Side-chain variants of a minibinder against a Streptomyces acyl carrier protein

The starting design was a helical minibinder of 81 residues that laid its second and third helices against a mostly helical face of an acyl carrier protein from Streptomyces. Nothing was measured experimentally; all structures and binding outcomes were computational predictions.

Target sequence: MDRDSVTRTGPATGPQHTSAQSTGTEDRLRRVWARLLRHEEIGPDAEFFESGGSSLLASRLLMRVRREFGVELTLEEVYEHRTLRQMAALVDAGAPRAGAAA

Starting design: SSERIRRRLRRAARRAFRVLRERSGVWRKMLEEFEREFLRDPLAEEAEPMLEDGVEFLKLYDPELAPILEAFLREYRAAVQ

Predicted structure:
């Protein structure tokens, strides 16, 4: 598709521009989880506390999320939004808007 | 000598975490787990990073408690050198 190459970077369907969503909040948060939990396979429905998480690791997760995303979660929010997908959604809801900051 | 260092660190940790728990209120459960994990092996590779994350956490969420854990982290570092 012809015009697409003009819009460059942007053809969400095209190969490279594409799976930009796959590098979004969920994927970045998965990496944080993996390091803390010492697991490499973390699916979107994985639950933090069933994957080896604890109150201790949750507090460390909060610090990592703050550094990585600029979002200050609470332990209560981690207990209530237990899966990777749920937590990623919470991070997105609290993140500074890209339009406002960048 | 590792055994002596572990005993020293466990005793110091119990003291520091007792004060932290007594004063923390909302963080009590997290601090209990923190102490339990640290006491499992004070010389574990993750021990110092865990203390560092804890200090950062307290500086943000309960800064009056942070000096207690910071003092313990300094004691930890001195003991493992």
């Amino acid at each position: 598709m012809d015009r697409d190459s003009v819009t460059r970077t942007g053809p969400a369907t095209g190969p490279q521009h594409t799976s930009a969503q796959s590098t979004g909040t969920e994927d970045r948060l998965r990496r944080v989880w993996a390091r803390l939990l010492r697991h490499e396979e973390i699916g979107p429905d994985a639950e933090f506390f069933e994957s080896g998480g604890s109150s201790l690791l949750a507090s460390r997760l909060l610090m990592r999320v703050r550094r990585e995303f600029g979002v200050e979660l609470t332990l209560e929010e981690v207990y209530e939004h237990r899966t990777l997908r749920q937590m990623a959604a919470l991070v997105d809801a609290g993140a500074p808007r890209a339009g406002a900051a960048a | 000598s590792s055994e002596r260092i572990r005993r020293r660190l466990r005793r110091a940790a119990r003291r520091a975490f007792r004060v932290l728990r007594e004063r923390s209120g909302v963080w009590r459960k997290m601090l209990e787990e923190f102490e339990r994990e640290f006491l499992r092996d004070p010389l574990a590779e993750e021990a110092e990073p865990m203390l560092e994350d804890g200090v950062e956490f307290l500086k943000l969420y309960d800064p009056e408690l942070a000096p207690i854990l910071e003092a313990f982290l300094r004691e930890y570092r001195a003991a493992v050198q």

On binder helix 2, Met30, Glu33, Phe34 and Glu37 gathered around target Ser55, Leu56 and Ser59, while binder Trp27 rested on target Leu75. On helix 3, Met50 lay across target Leu56 and Arg60, and binder Phe57, Leu60 and Tyr61 surrounded target Met63. The binder's Asp53 and Glu56 formed salt bridges with a cluster of target arginines. Each candidate carried one edit to the binder and was compared with the current lead, the best design up to that point.

1. The first candidate changed Glu56 to Tyr on helix 3, where the glutamate had touched target Met63 and paired with target Arg67. The predicted result was far worse, and the starting design remained the current lead. No reliable binding arrangement emerged, probably because a neutral ring could not replace a carboxylate beside the arginine.

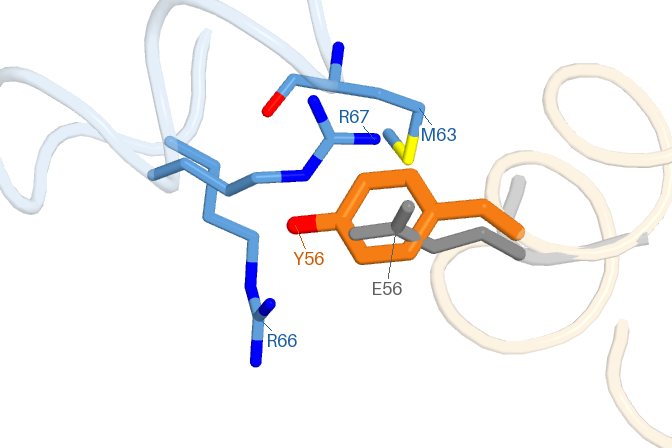
Glu56 to Tyr, laid onto the earlier design's pose, with the old side chain in gray, the new one in orange and target Met63, Arg66 and Arg67 in blue. In every panel, a dashed line is a polar contact in that particular model; the text follows the consensus of the predictions, so the two can differ.

2. Glu56 to Phe replaced the same partner of target Met63 and Arg67 with a ring lacking the hydroxyl. In this variant, predicted recognition of the target was much poorer than in the current lead. The binder could not be placed with confidence, which pointed to lost charge or added bulk as the cause in both cases.

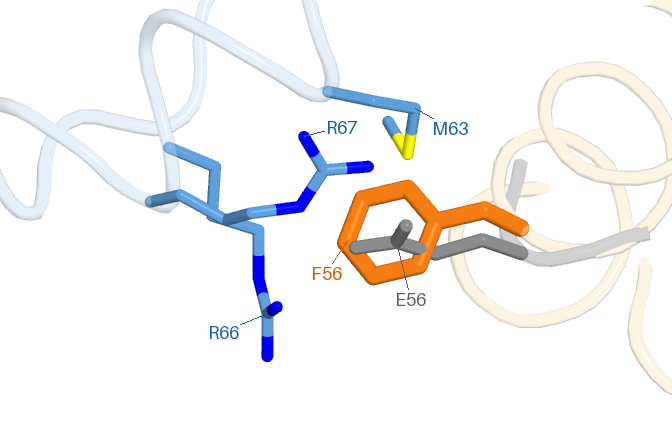
Glu56 to Phe, laid onto the earlier design's pose, beside target Met63, Arg66 and Arg67.

3. Val80 to Lys altered a helix 4 residue that had no steady contact with the target. Modelled binding improved on the current lead, and the edit was carried forward. The lysine made no steady contact either, so the interface did not explain the gain. A charged side chain may simply have suited this position near the chain's end.

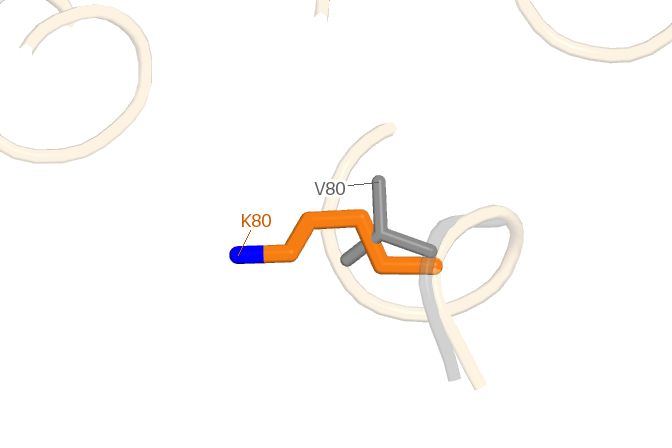
Val80 to Lys, with the old binder laid onto the new pose and no target residue close enough to draw.

4. Phe57 to Tyr added a hydroxyl to the helix 3 ring that lay against target Ser59 and Met63. Relative to the current lead, computed binding was far worse. No dependable pose was found. The hydroxyl may have crowded the site or been buried without a hydrogen-bonding partner.

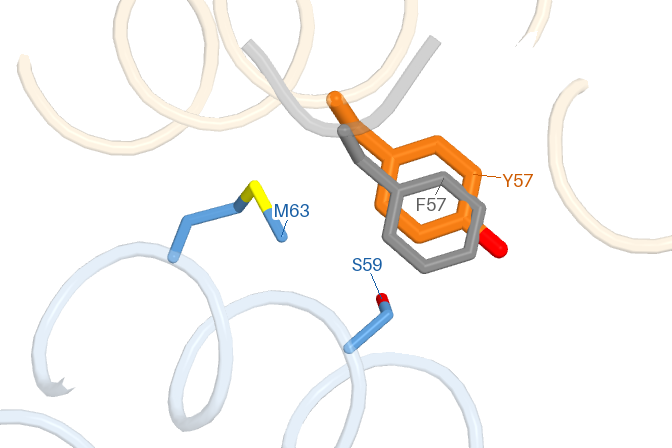
Phe57 to Tyr, with target Ser59 and Met63.

5. Glu33 to Arg reversed a charge on helix 2. The glutamate had hydrogen-bonded to target Ser54, Ser55 and the backbone of Leu56, and also leaned on that leucine. The prediction was for much weaker binding, and it yielded no well-defined complex. A carboxylate can accept hydrogen bonds from groups exposed at the start of a helix, a role that arginine, a donor, presumably could not fill.

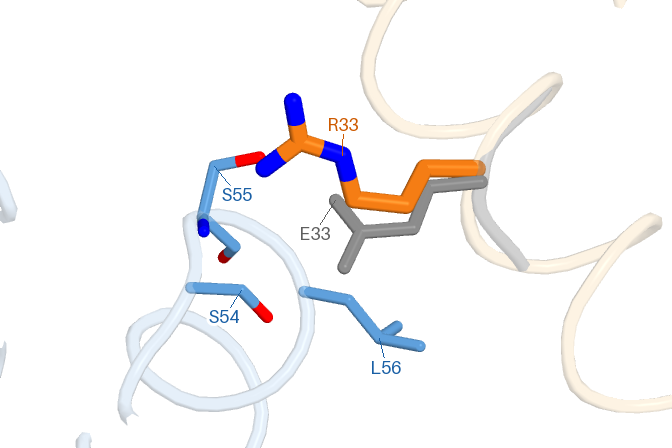
Glu33 to Arg, laid onto the earlier design's pose, beside target Ser54, Ser55 and Leu56.

6. Pro49 to Glu replaced a helix 3 residue that only grazed target Arg60 and Arg64. This variant was predicted to recognize the target less well than the current lead. The glutamate did gain a salt bridge to target Arg64, so the contacts did not account for the decline. Proline's rigidity may have helped shape the early part of the helix.

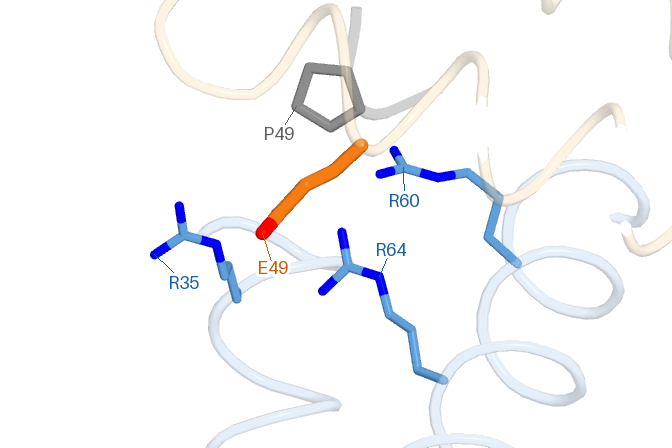
Pro49 to Glu, with target Arg35, Arg60 and Arg64.

7. Met30 to Phe changed a helix 2 side chain that rested on target Ser55 and Leu56 in the current lead. Modelled binding showed a large regression. The ring met target Leu56 and Ser59, while binder Trp27 lost its contact with target Leu75. A rigid, bulky group here probably disturbed the seating of helix 2.

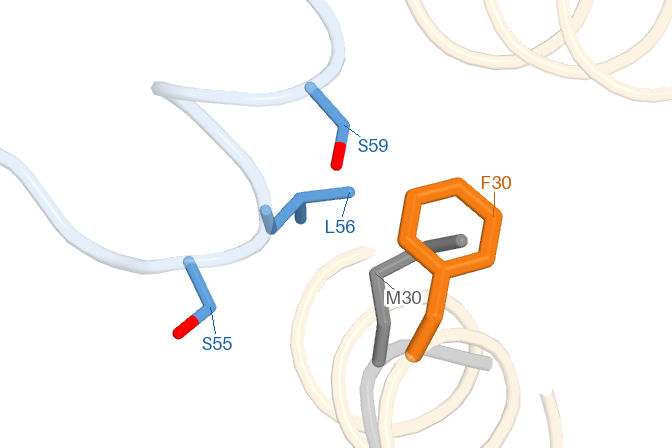
Met30 to Phe, with target Ser55, Leu56 and Ser59.

8. Glu56 to Trp replaced a glutamate that, in the current lead, touched target Met63 and formed salt bridges with target Arg66 and Arg67. Against that lead, the candidate was computed to be far worse. It had no trustworthy placement on the target, suggesting that even a large aromatic surface was no substitute for charge pairing.

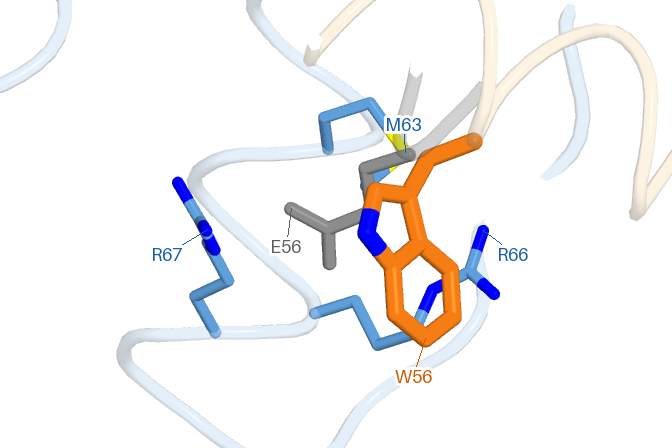
Glu56 to Trp, with target Met63, Arg66 and Arg67.

9. Leu60 to Val shortened a helix 3 side chain that lay against target Met63 and Arg66. The predicted effect was weaker binding. Valine only brushed those two residues and apparently lacked the reach to maintain the packing.

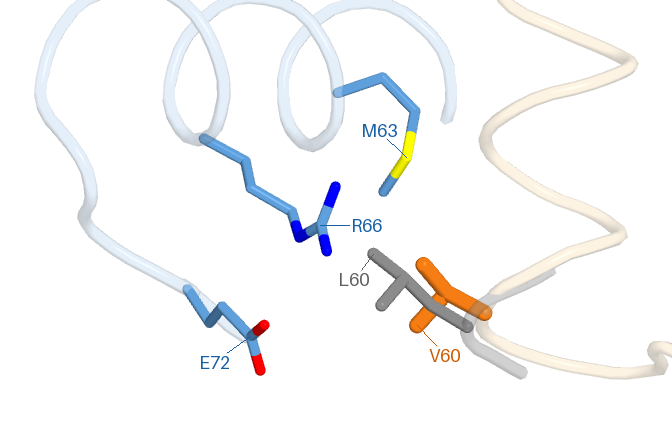
Leu60 to Val, with target Met63, Arg66 and Glu72.

10. Met30 to His put a polar ring where methionine had contacted target Ser55 and Leu56. In this variant, modelled recognition was poorer than in the current lead. Histidine touched target Ser55 and hydrogen-bonded to target Ser59, but binder Glu33 lost its bond to the backbone of target Leu56. Accommodating the ring may have cost more than the new bond returned.

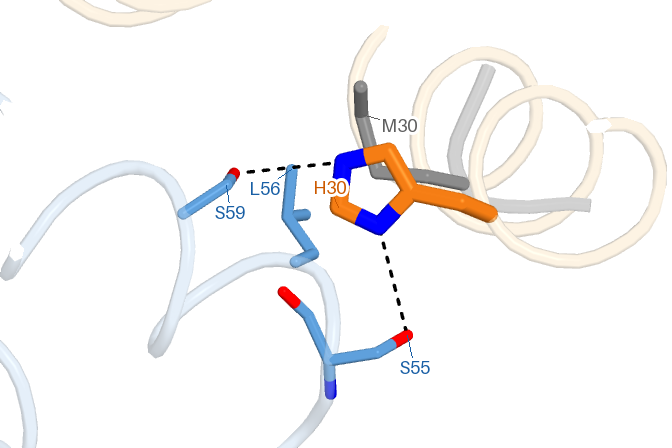
Met30 to His, with target Ser55, Leu56 and Ser59.

11. Pro49 to Asp placed a short acid where proline had lightly touched target Arg60 and Arg64. Predicted binding fell back from that of the current lead. Aspartate likewise scarcely reached those arginines. Elsewhere, binder Glu46 gained a salt bridge to target Arg38, and binder Glu33 lost its bond to the backbone of target Leu56. The results for both acids suggested that backbone shape mattered more here than charge.

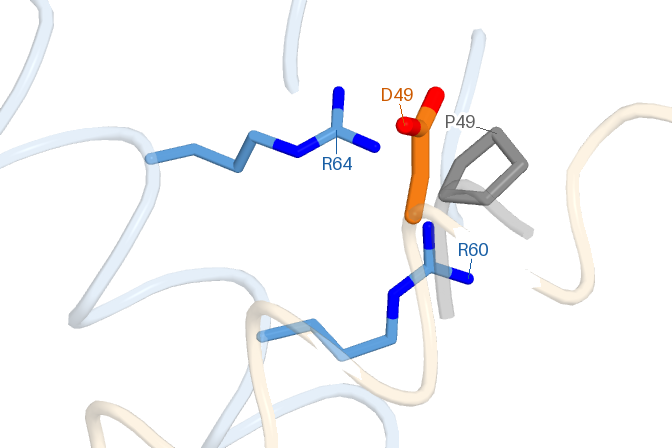
Pro49 to Asp, with target Arg60 and Arg64.

12. Met50 to Gln exchanged a helix 3 residue lying along target Arg60 for a polar one of similar length. Compared with the current lead, computed binding was much worse. No convincing complex formed. Methionine probably covered the nonpolar stem of the arginine, a task less suited to an amide.

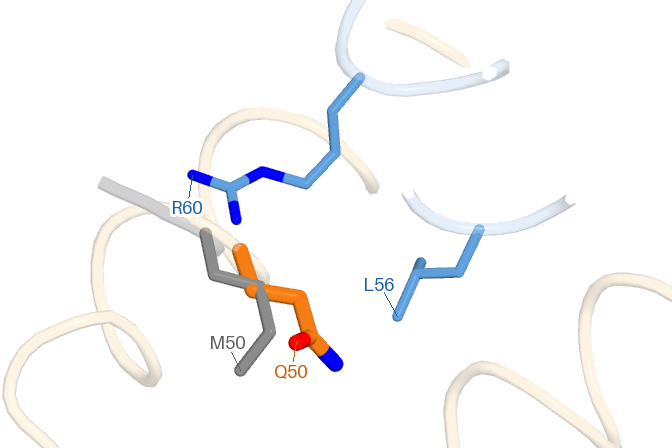
Met50 to Gln, with target Leu56 and Arg60.

13. Leu60 to His introduced a polar ring where leucine had packed against target Met63 and Arg66. The predicted outcome was far worse, with the binder's position left uncertain. Taken with the valine result, this implied that the site favored both leucine's length and its nonpolar character.

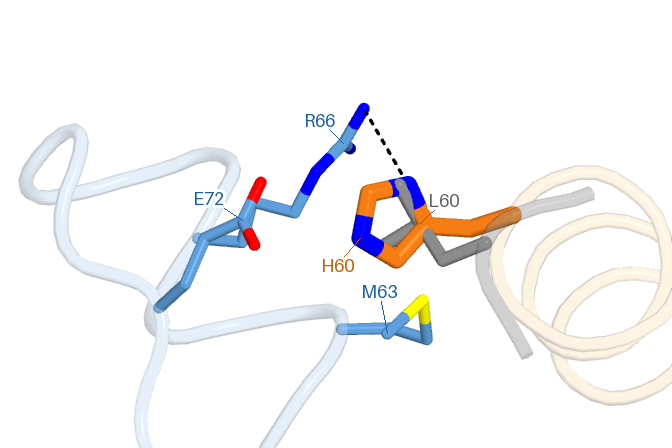
Leu60 to His, with target Met63, Arg66 and Glu72.

14. Phe57 to Leu swapped the ring against target Ser59 and Met63 for a smaller hydrophobic group. This variant's predicted recognition of the target was far below that of the current lead. No reliable pose resulted. Since tyrosine had also fared badly, the site seemed to need phenylalanine's particular shape as well as its hydrophobicity.

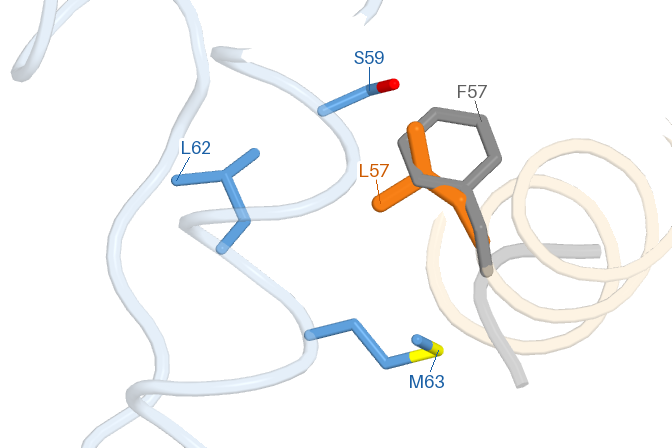
Phe57 to Leu, with target Ser59, Leu62 and Met63.

15. Asp53 to Asn neutralized a helix 3 residue that packed against target Arg60 and Arg64 and formed salt bridges with both and with target Arg67. Modelled binding regressed sharply from the current lead, and no pose could be assigned with confidence. Because asparagine nearly matches aspartate in size, the missing charge was the likeliest cause.

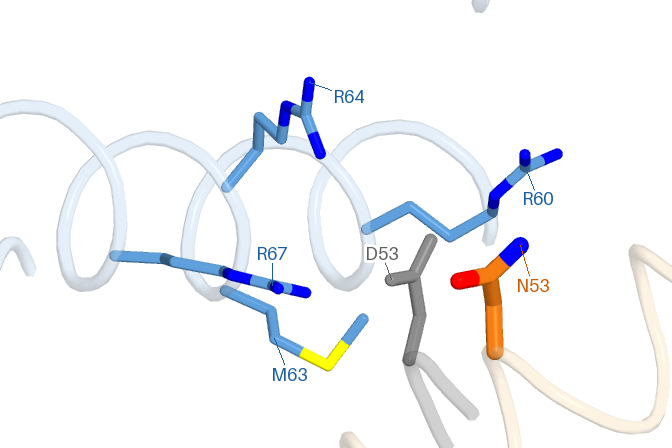
Asp53 to Asn, with target Arg60, Met63, Arg64 and Arg67.

16. Phe34 to Met replaced a helix 2 ring resting on target Leu56 with a flexible chain. Set against the current lead, the candidate was predicted to bind better, and the edit was kept alongside Lys80. Methionine retained the leucine contact. Binder Lys29 and Glu33 now also touched target Ser55, with Glu33 gaining a hydrogen bond to its backbone. The slimmer side chain may have let helix 2 settle closer.

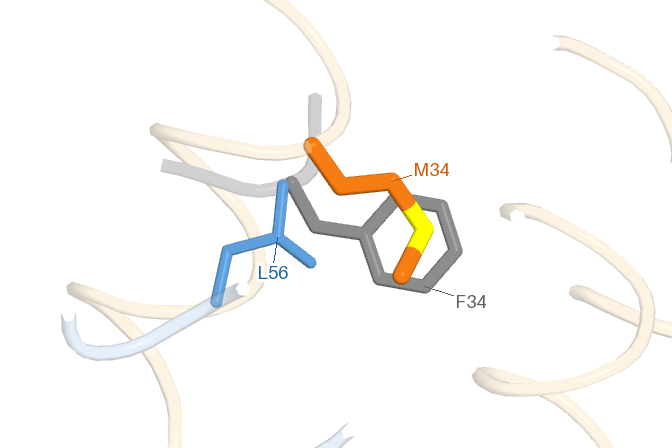
Phe34 to Met, with target Leu56.

17. Glu46 to Asp shortened a helix 3 acid that paired with target Arg38 in the current lead. The prediction was for better binding, and this candidate became the current lead. Aspartate paired with target Arg60 instead. The shorter side chain plausibly directed its charge toward the main interface, where binder Met50 and Asp53 already engaged that arginine.

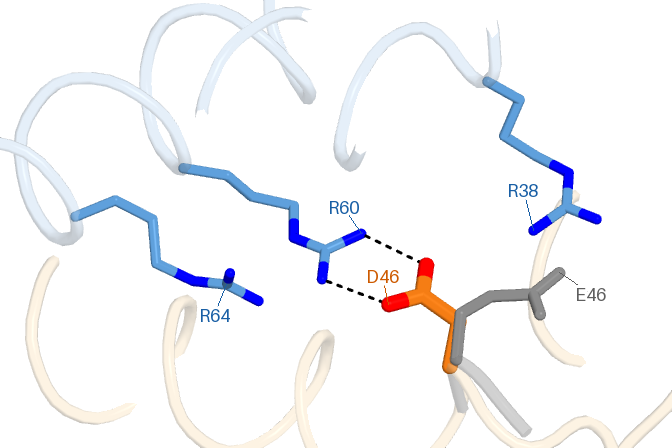
Glu46 to Asp, with target Arg38, Arg60 and Arg64.

18. Met30 to Asn put a small amide where methionine had lain against target Ser55 and Leu56. In this variant, predicted recognition was about equal to that of the current lead, so methionine was retained. Asparagine kept the leucine contact and hydrogen-bonded to target Ser59 and the backbone of target Ser55, while binder Glu33 lost its own bond to that backbone. Gains and losses seemed to balance, with a compact side chain fitting more easily than either ring.

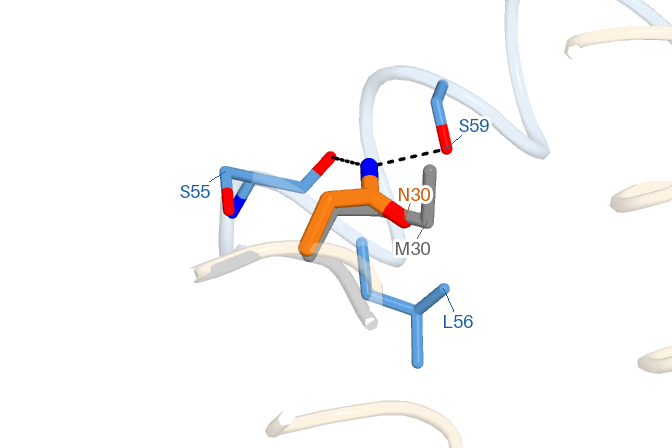
Met30 to Asn, with target Ser55, Leu56 and Ser59.

19. Asp53 to Trp put a large aromatic group in place of the acid paired with target Arg60, Arg64 and Arg67. Computed binding fell far behind the current lead. Tryptophan spread over target Leu56, Ser59, Arg60 and Met63, and binder Trp27 reached target Leu62. However, the aspartate's salt bridges disappeared, binder Met34 left target Leu56, and binder Asp46 and Met50 lost their hold on target Arg60. The new packing apparently could not repay the lost charge and disrupted neighboring contacts.

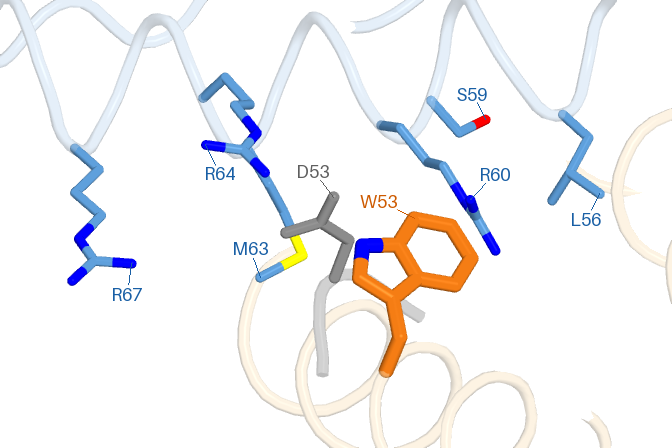
Asp53 to Trp, with target Leu56, Ser59, Arg60, Met63, Arg64 and Arg67.

The best design overall was candidate 17, which combined Val80 to Lys, Phe34 to Met and Glu46 to Asp. It was predicted to bind far better than the starting design, and its interface was modelled with confidence.

Final design: SSERIRRRLRRAARRAFRVLRERSGVWRKMLEEMEREFLRDPLAEDAEPMLEDGVEFLKLYDPELAPILEAFLREYRAAKQ

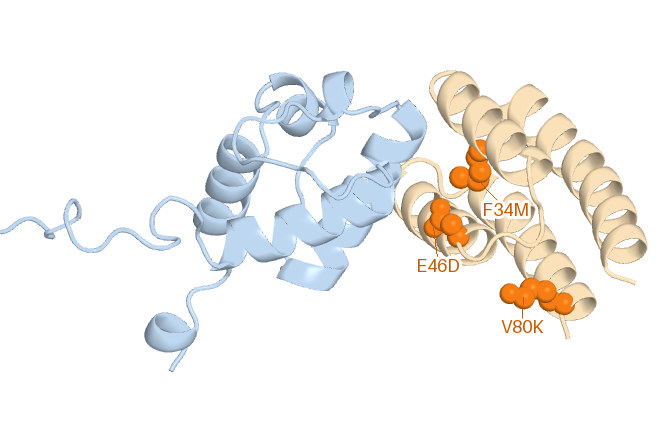
The whole final complex, with the target in pale blue, the binder in pale orange and the side chains that differ from the start as orange spheres.

Taken together, the predictions favored a binder that met the target's arginines with well-placed acids. Binder Asp53 engaged target Arg60, Arg64 and Arg67, binder Glu56 paired with target Arg66 and Arg67, and aspartate was preferred to glutamate at binder position 46. Among these charges, the favored nonpolar residues were Met50 against target Leu56 and Arg60, and Phe57 and Leu60 around target Met63. On helix 2, the predictions favored Glu33 as a hydrogen-bond acceptor for target Ser54, Ser55 and Leu56, methionine over phenylalanine at position 34, and methionine or asparagine at position 30. Binder Trp27 rested on target Leu75 but was never varied, and binder Lys80 was favored without any steady contact.

The changes to avoid in the binder, according to the same predictions, were loss of the acid at position 33, 53 or 56, a ring at position 30, a polar replacement at 50, and a smaller or more polar side chain at 57 or 60. Acids in place of Pro49 were also disfavored, even when one made a new salt bridge.